Designing a nanobody against ribosomal silencing factor RsfS

The starting design is a 113-residue nanobody that sits against its target, RsfS from Spirochaetota, mainly through CDR1 and CDR2. All structures and binding outcomes here are computed, not measured.

Target sequence: MGGTVLDSKAFAYQSAEILAQHKALNVLVMDVHEIAGWADYFVLATSTSSTHMRGLQKHIEEFLDSEKIDLLNRPEVTDDQCWLLMDAQDVIINIMSAEAREFYDLESLWFNAPRFAVTFRGNGI

Starting nanobody: EVQLVESGGGVVQPGGSLRLSCVASRITYNLPIMAWYRQTPGNQRDWLATIFEPGSTQYADSVKGRFTVSRDNAKNTVYLQMNSLRPEDTALYYCRDSGFRYWGQGTLVTVSS

The two are predicted to dock like this:
């Protein structure tokens, strides 16, 4: 008897805040629920190194554990380790190097989707 | 510009299997998100499955456990393996890059006894 603790919007924004808190760059939440038909939100964040990417992953996994949320699939990363994807079904979390983010250009895929930058006050460097 | 060509459709009996292919040509690259849809006459296209470049997949409830999406980046190809086919799976099947851009001509699957 498992219950949903957070809705997808709250989960997306809280994940984004965690990423921003831990110094991910250019954190963005895209609301794709009316456009994609199979997901509600994409969270995008830029990591500065593979070590930083793994640290961000760990923080998200700790959040998932605290909220008792299971990923649909295990985290997946590209062979070059530049795009880490965490699939929470309705929310897709994407931690990418700056180069991968420009190359794959997920922001242009849904150019008409509402999108919201997320910053963490106190991390303003 | 990317061109997507679906193939592998045909006529099959209930309970049978087919594998559809979607080949991307003309360019590059990486197709970060690819999805399969199907359509019956007079209806909107129904989403079936999505595959992401890192390998994650999602499925509509109506096909989960029967259909498997996969990709071969060396061939710029996405596959849809369809098992345990039912008459209601009869439709025109489409692949789509990027979730919203262009539709190909599709490949027809007919499941009939």
């Amino acid at each position: 008897m498992g219950g949903t603790v957070l809705d997808s919007k709250a989960f997306a924004y809280q994940s984004a805040e965690i990423l921003a808190q831990h110094k991910a760059l250019n954190v963005l939440v895209m609301d794709v629920h009316e456009i994609a038909g199979w997901a509600d939100y994409f969270v995008l964040a830029t990591s500065t190194s593979s070590t930083h990417m793994r640290g961000l992953q760990k923080h998200i996994e700790e959040f998932l554990d605290s909220e008792k949320i299971d990923l649909l699939n295990r985290p997946e990363v590209t062979d070059d380790q530049c795009w880490l994807l965490m699939d929470a079904q309705d929310v897709i979390i994407n931690i990418m190097s700056a180069e991968a983010r420009e190359f794959y250009d997920l922001e242009s895929l849904w150019f008409n989707a509402p999108r919201f930058a997320v910053t963490f006050r106190g991390n303003g460097i | 510009e990317v061109q997507l060509v679906e193939s592998g459709g045909g006529v099959v009996q209930p309970g049978g299997s087919l594998r559809l292919s979607c080949v991307a040509s003309r360019i590059t690259y990486n197709l970060p998100i690819m999805a399969w849809y199907r359509q019956t006459p007079g209806n909107q296209r129904d989403w079936l499955a999505t595959i992401f470049e890192p390998g994650s997949t999602q499925y509509a409830d109506s096909v989960k456990g029967r259909f498997t999406v996969s990709r071969d980046n060396a061939k710029n190809t996405v596959y849809l393996q369809m098992n345990s086919l039912r008459p209601e799976d009869t439709a025109l099947y489409y692949c789509r890059d990027s979730g919203f851009r262009y539709w190909g001509q599709g490949t027809l699957v007919t499941v009939s006894s």

Numbering is sequential along each chain, not by an antibody scheme. Binder Pro32, Ile33 and Phe52 cover a hydrophobic target surface that includes Trp38, Phe42, Trp83 and Leu106. Binder Trp47 and Thr50 also lean on target Trp38, while binder residues 56 to 58 form hydrogen bonds nearby. Each trial modifies the baseline, the best design so far.

1. What happens with N30Q in CDR1 and F52Y in CDR2? Result: The pair comes out behind in the prediction. Binder Asn30 only grazes the target, whereas Phe52 nestles among target Trp38, Phe42, Leu85 and Ile92. A hydroxyl may suit that nonpolar site poorly, but the variant has no reliable placement, and neither substitution is tested alone.

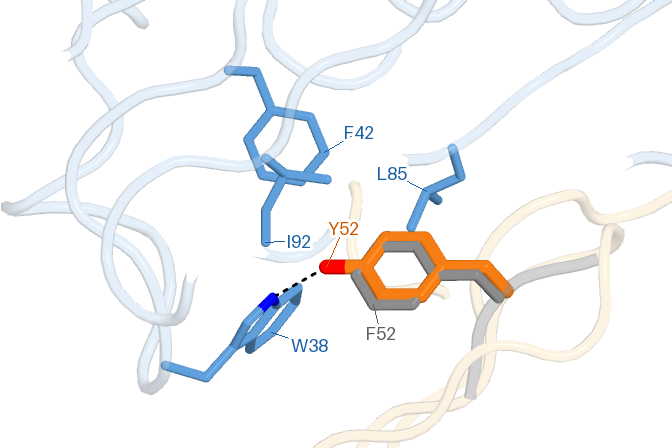
F52Y is shown with target Trp38, Phe42, Leu85 and Ile92, the old side chain in gray, the new in orange and target residues in blue. The close-ups each come from a single predicted structure, whose polar contacts are dashed; the text follows the consensus of the predictions, so the two can differ.

2. How does S56H in CDR2 fare? Result: It is predicted to diminish binding. Binder Ser56 hydrogen-bonds to target Asn73 and Asp87. A bulky ring probably cannot reproduce the small hydroxyl's geometry, though the variant's contacts are uncertain.

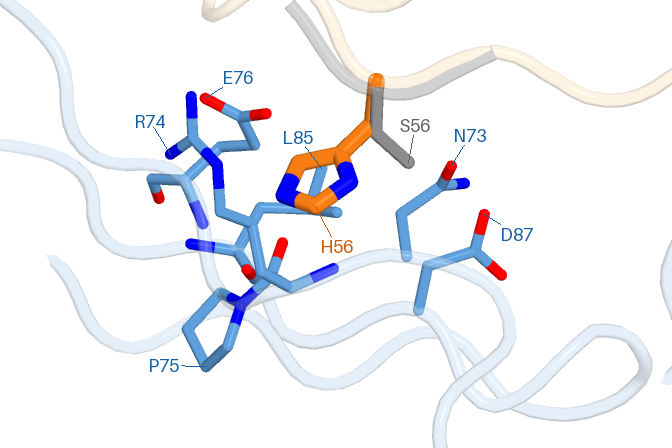
S56H is overlaid on the baseline pose near target Asn73, Glu76 and Asp87.

3. What does T50W in CDR2 do? Result: The calculation disfavors it. Binder Thr50 rests against target Trp38. No dependable arrangement emerges for the variant, so crowding by the much larger tryptophan is only a plausible explanation.

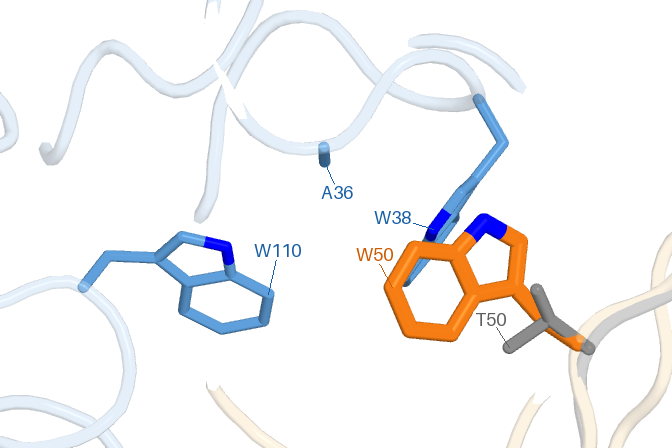
T50W is laid onto the baseline pose beside target Ala36, Trp38 and Trp110.

4. What if T50W is joined by E53F, also in CDR2? Result: This combination comes out behind in the prediction. Binder Glu53 lies against target Trp83 and Tyr104, but where phenylalanine would sit is unresolved. Since T50W is disfavored alone, this trial says little about position 53.

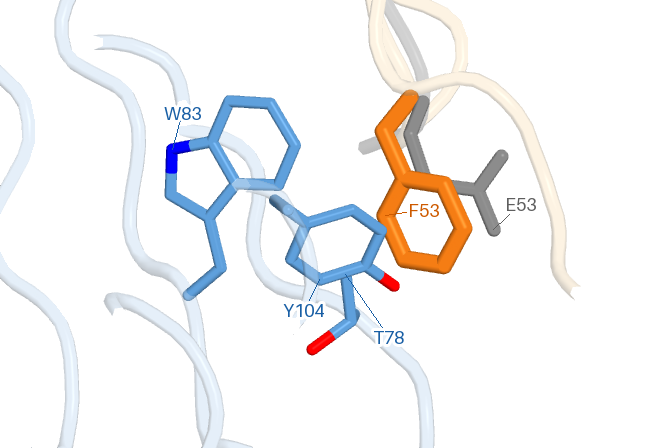
E53F is superimposed on the baseline pose with target Thr78, Trp83 and Tyr104.

5. How do N30Y and S56R affect the design? Result: Together they are predicted to diminish binding. Arginine could in principle pair with target Asp87, but it may be too long for the site where serine bonds. The variant cannot be placed with confidence, and binder Tyr30 may share responsibility.

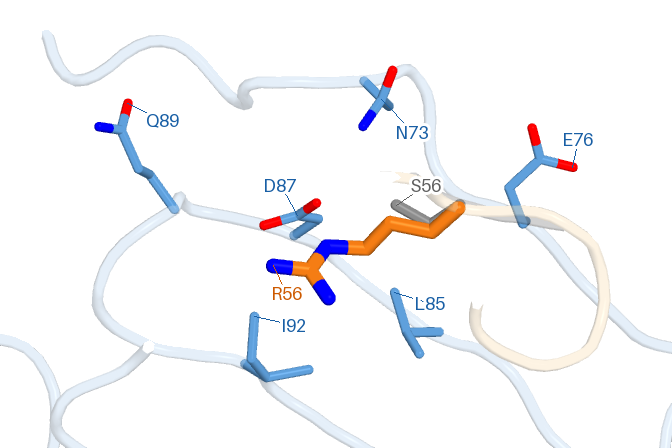
S56R is overlaid on the baseline pose near target Asn73, Glu76, Asp87 and Gln89.

6. What follows from T50S? Result: It is disfavored by the calculation. Serine keeps threonine's hydroxyl but lacks its methyl group, which may help fill the space beside target Trp38. The new pose is uncertain, but with tryptophan also disfavored, the position appears sensitive to size in both directions.

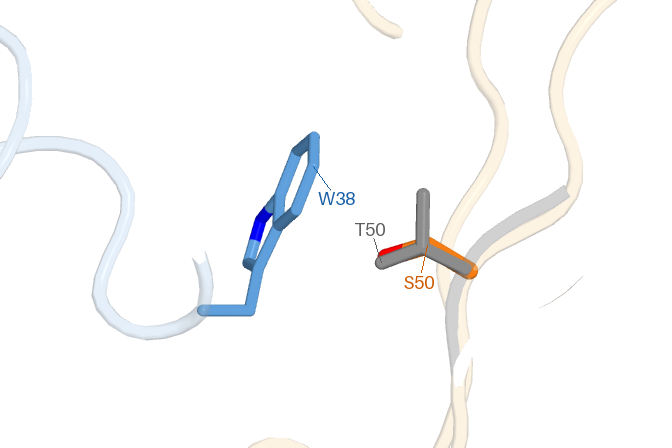
T50S is laid onto the baseline pose next to target Trp38.

7. How does P32Q in CDR1 compare? Result: It comes out behind in the prediction. Binder Pro32 fits against target Trp83, Tyr104 and Leu106. Flexible, polar glutamine may sacrifice both that fit and the loop's shape, although no trustworthy pose is available to show it.

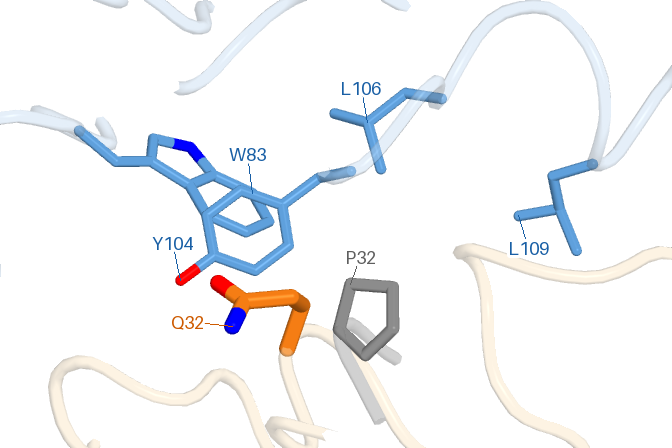
P32Q appears with target Trp83, Tyr104, Leu106 and Leu109.

8. What comes of E53I with S98G in CDR3? Result: The pair is predicted to boost binding, and both enter the baseline. Binder Ile53 meets target Trp83 and Tyr104 as glutamate does, and a nonpolar side chain plausibly suits those rings better. Binder Ser98 brushes target Leu109 and Trp110, and Gly98 only the latter. Their separate contributions are unknown.

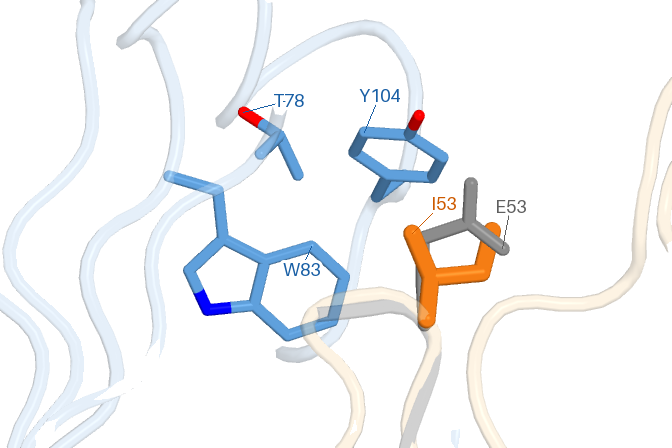
E53I is shown beside target Thr78, Trp83 and Tyr104.

9. What is the effect of F100I in CDR3? Result: It comes out ahead in the prediction and is carried forward. Binder Phe100 contacts target Leu109, whereas Ile100 lies against target Ile35. The smaller, branched side chain may fit this part of the hydrophobic surface more comfortably.

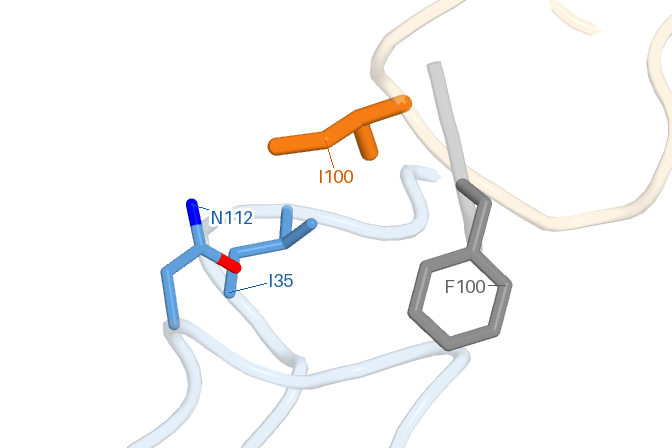
F100I appears near target Ile35 and Asn112, with the old binder laid onto the new pose.

10. How do Y29R and I33V, both in CDR1, fare? Result: They come out about level in the prediction, and neither is kept. Binder Tyr29 rests on target Phe103; Arg29 does too, adding a hydrogen bond to its backbone and contact with target Tyr104. Shortening binder Ile33 keeps target Trp38 but trades Phe42, Leu106 and Leu109 for Trp110. A gain and a loss may cancel.

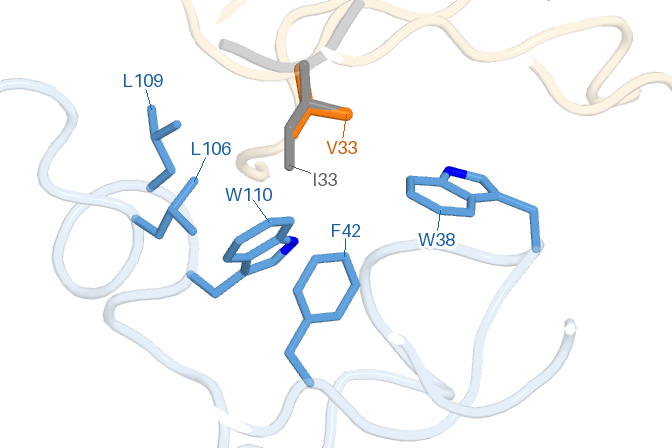
I33V is shown among target Trp38, Phe42, Leu106, Leu109 and Trp110.

11. What if Y29R is paired with N30P? Result: The calculation favors the pair, and both join the baseline. Binder Arg29 again lies against target Phe103 and bonds to its backbone. Binder Asn30 only skims target Tyr104, whereas Pro30 settles on Phe103. Proline may also steady the loop, but neither substitution is isolated.

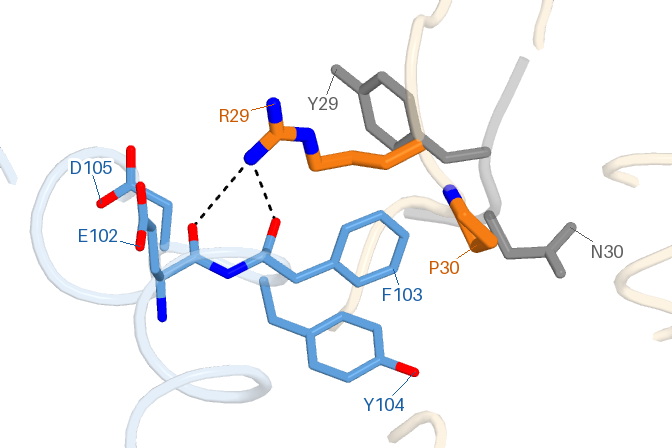
Y29R and N30P appear beside target Glu102, Phe103, Tyr104 and Asp105.

12. What do G99E and I100H do in CDR3? Result: Predicted binding is about unchanged, so the baseline stands. Binder Gly99 hardly reaches the target, while Glu99 contacts target Ile35 and residues 110 to 112, with hydrogen bonds to Leu109, Phe111 and Asn112. However, binder Ile100, by now touching target Ile35 and Phe111, gives way to a histidine with no stable contact. That loss may offset the new bonds.

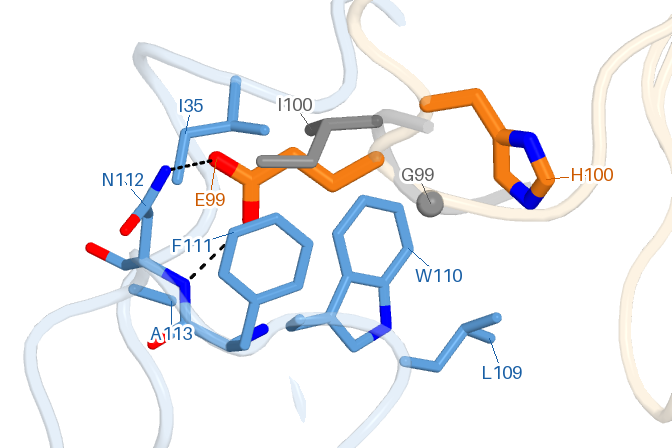
G99E and I100H are shown with target Ile35 and residues 109 to 113.

13. How does I33V fare alongside Q58L in CDR2? Result: The prediction is roughly a tie, and neither is adopted. Binder Val33 loses target Phe42 and Leu106. Binder Gln58 touches target Leu72 and hydrogen-bonds to Asp87 and the Gln89 backbone; Leu58 instead meets target Trp38. The hydrogen bonds of binder Ser56 and Thr57 also disappear. The contacts do not explain why these losses cost so little.

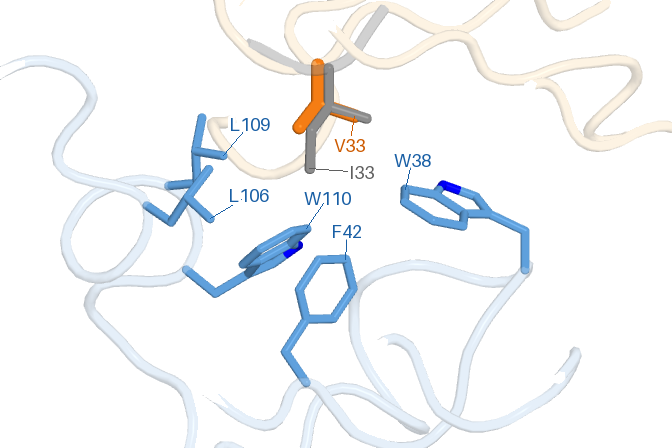
I33V appears with target Trp38, Phe42, Leu106 and Leu109.

14. What happens with F52L and T57Y in CDR2? Result: They are predicted to diminish binding. Binder Leu52 keeps target Phe42 and Leu85 but loses Trp38 and Ile92, although binder Gln58 picks up Trp38. Binder Tyr57 preserves the backbone hydrogen bond to target Asn73, so reduced coverage at position 52 seems the likelier cause.

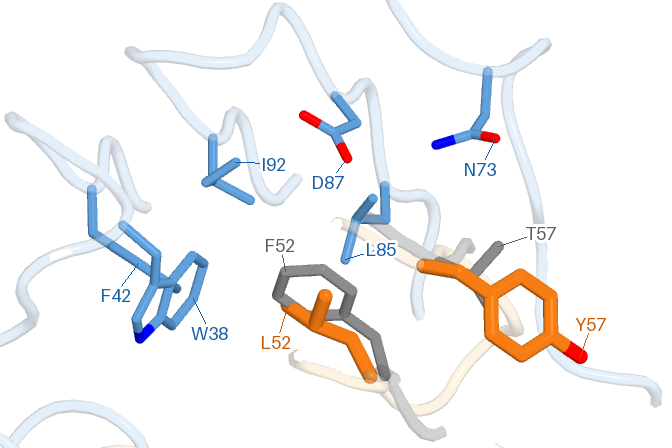
F52L and T57Y are shown with target Trp38, Phe42, Asn73, Leu85 and Ile92.

15. How do R29Y and I100W compare with the baseline? Result: They come out far behind in the prediction. Binder Tyr29 still touches target Phe103 but lacks arginine's bond to its backbone. Binder Trp100 keeps target Ile35 and bonds to its backbone, yet loses Phe111. Either loss, or both, could account for the drop.

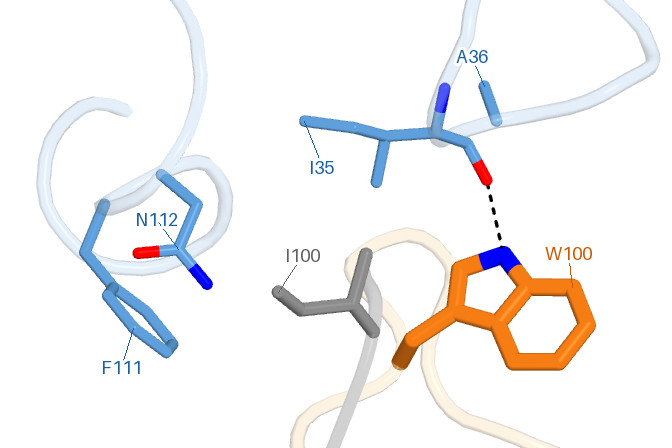
I100W appears beside target Ile35, Ala36, Phe111 and Asn112.

16. What comes of T50A with S56T? Result: The calculation disfavors them. Binder Ala50 still touches target Trp38. Binder Thr56 presses against target Asn73, Leu85 and Asp87 without serine's hydrogen bonds, suggesting that even an added methyl disturbs this site. Elsewhere, binder Pro32 gains target Leu109, while contacts from binder Pro54 to target Val77 and binder Gln58 to target Leu72 vanish. Both substitutions may contribute.

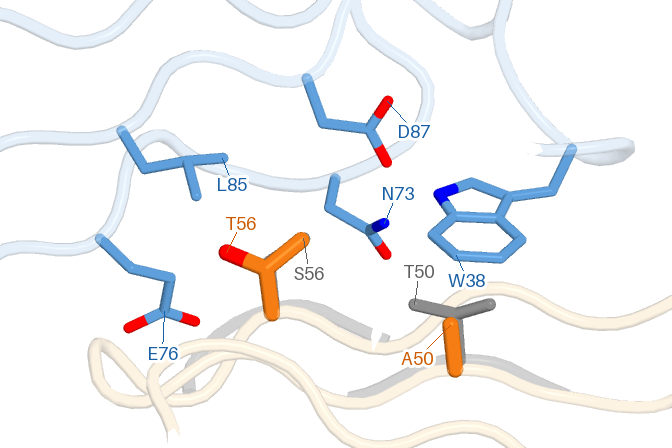
T50A and S56T are shown with target Trp38, Asn73, Leu85 and Asp87.

17. What is the effect of P54G in CDR2 with I100V? Result: The pair is predicted to diminish binding. Binder Pro54 spans target residues 76 to 78, Trp83 and Leu85, whereas glycine offers only a backbone hydrogen bond to Glu76. Other contacts shift, with binder Ile33 losing target Leu106 and binder Phe52 losing target Phe42. Binder Val100 retains its partners and adds target Trp110 and a backbone bond with Leu109, so the missing proline is the more probable cause.

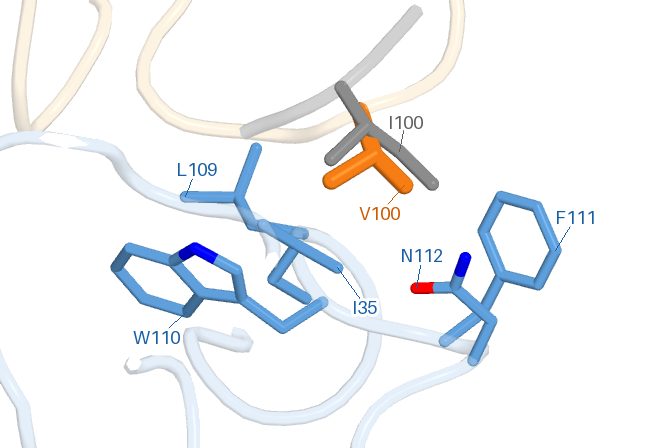
I100V appears with target Ile35, Leu109, Trp110 and Phe111.

18. What does P32V do? Result: It is strongly disfavored by the calculation. Valine touches the same target residues as proline: Trp83, Tyr104 and Leu106. Yet binder Arg29 loses its hold on target Phe103 and binder Ile33 loses target Leu106, while binder Pro30 gains target Tyr104. Proline at 32 probably shapes CDR1 for its neighbors, which would also fit the P32Q outcome.

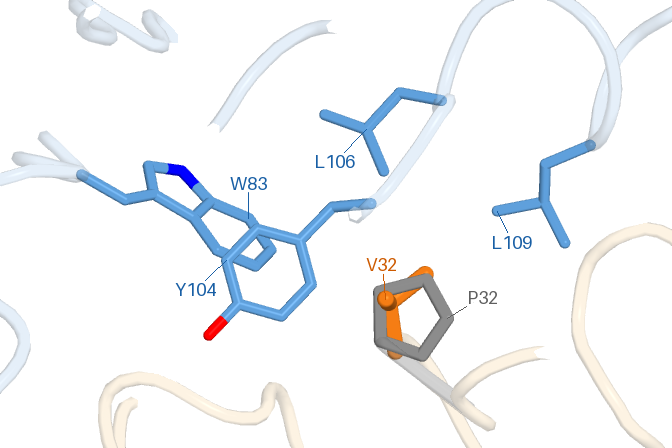
P32V is shown against target Trp83, Tyr104, Leu106 and Leu109.

The best design is the baseline from trial 11, carrying Y29R, N30P, E53I, S98G and F100I. It comes out far ahead of the start in the prediction, with a confidently modelled interface.

Final nanobody: EVQLVESGGGVVQPGGSLRLSCVASRITRPLPIMAWYRQTPGNQRDWLATIFIPGSTQYADSVKGRFTVSRDNAKNTVYLQMNSLRPEDTALYYCRDGGIRYWGQGTLVTVSS

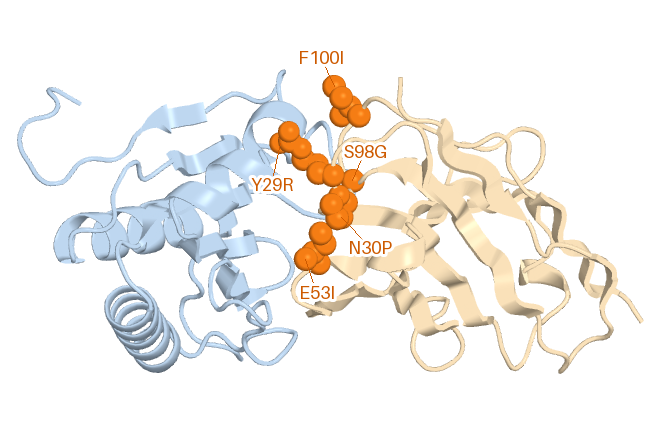
The whole final complex shows the target in pale blue and the binder in pale orange, with side chains that differ from the start as orange spheres.

Against this target, the predictions favor a closely fitted hydrophobic center. Binder Ile33, Trp47, Thr50 and aromatic Phe52 surround target Trp38, while binder Pro32, nonpolar Ile53 and Pro54 gather around target Trp83. At the edges, they favor binder Arg29 with Pro30 against target Phe103, and a branched aliphatic residue at binder position 100 against target Ile35 and Phe111. A small hydroxyl at binder position 56 appears to suit target Asn73 and Asp87.

The predictions argue against replacing binder Pro32, resizing Thr50 or enlarging Ser56 and, from paired substitutions only, against altering Phe52 or Pro54. Added hydrogen bonds do not by themselves ensure better predicted binding, especially when existing packing is lost along the way.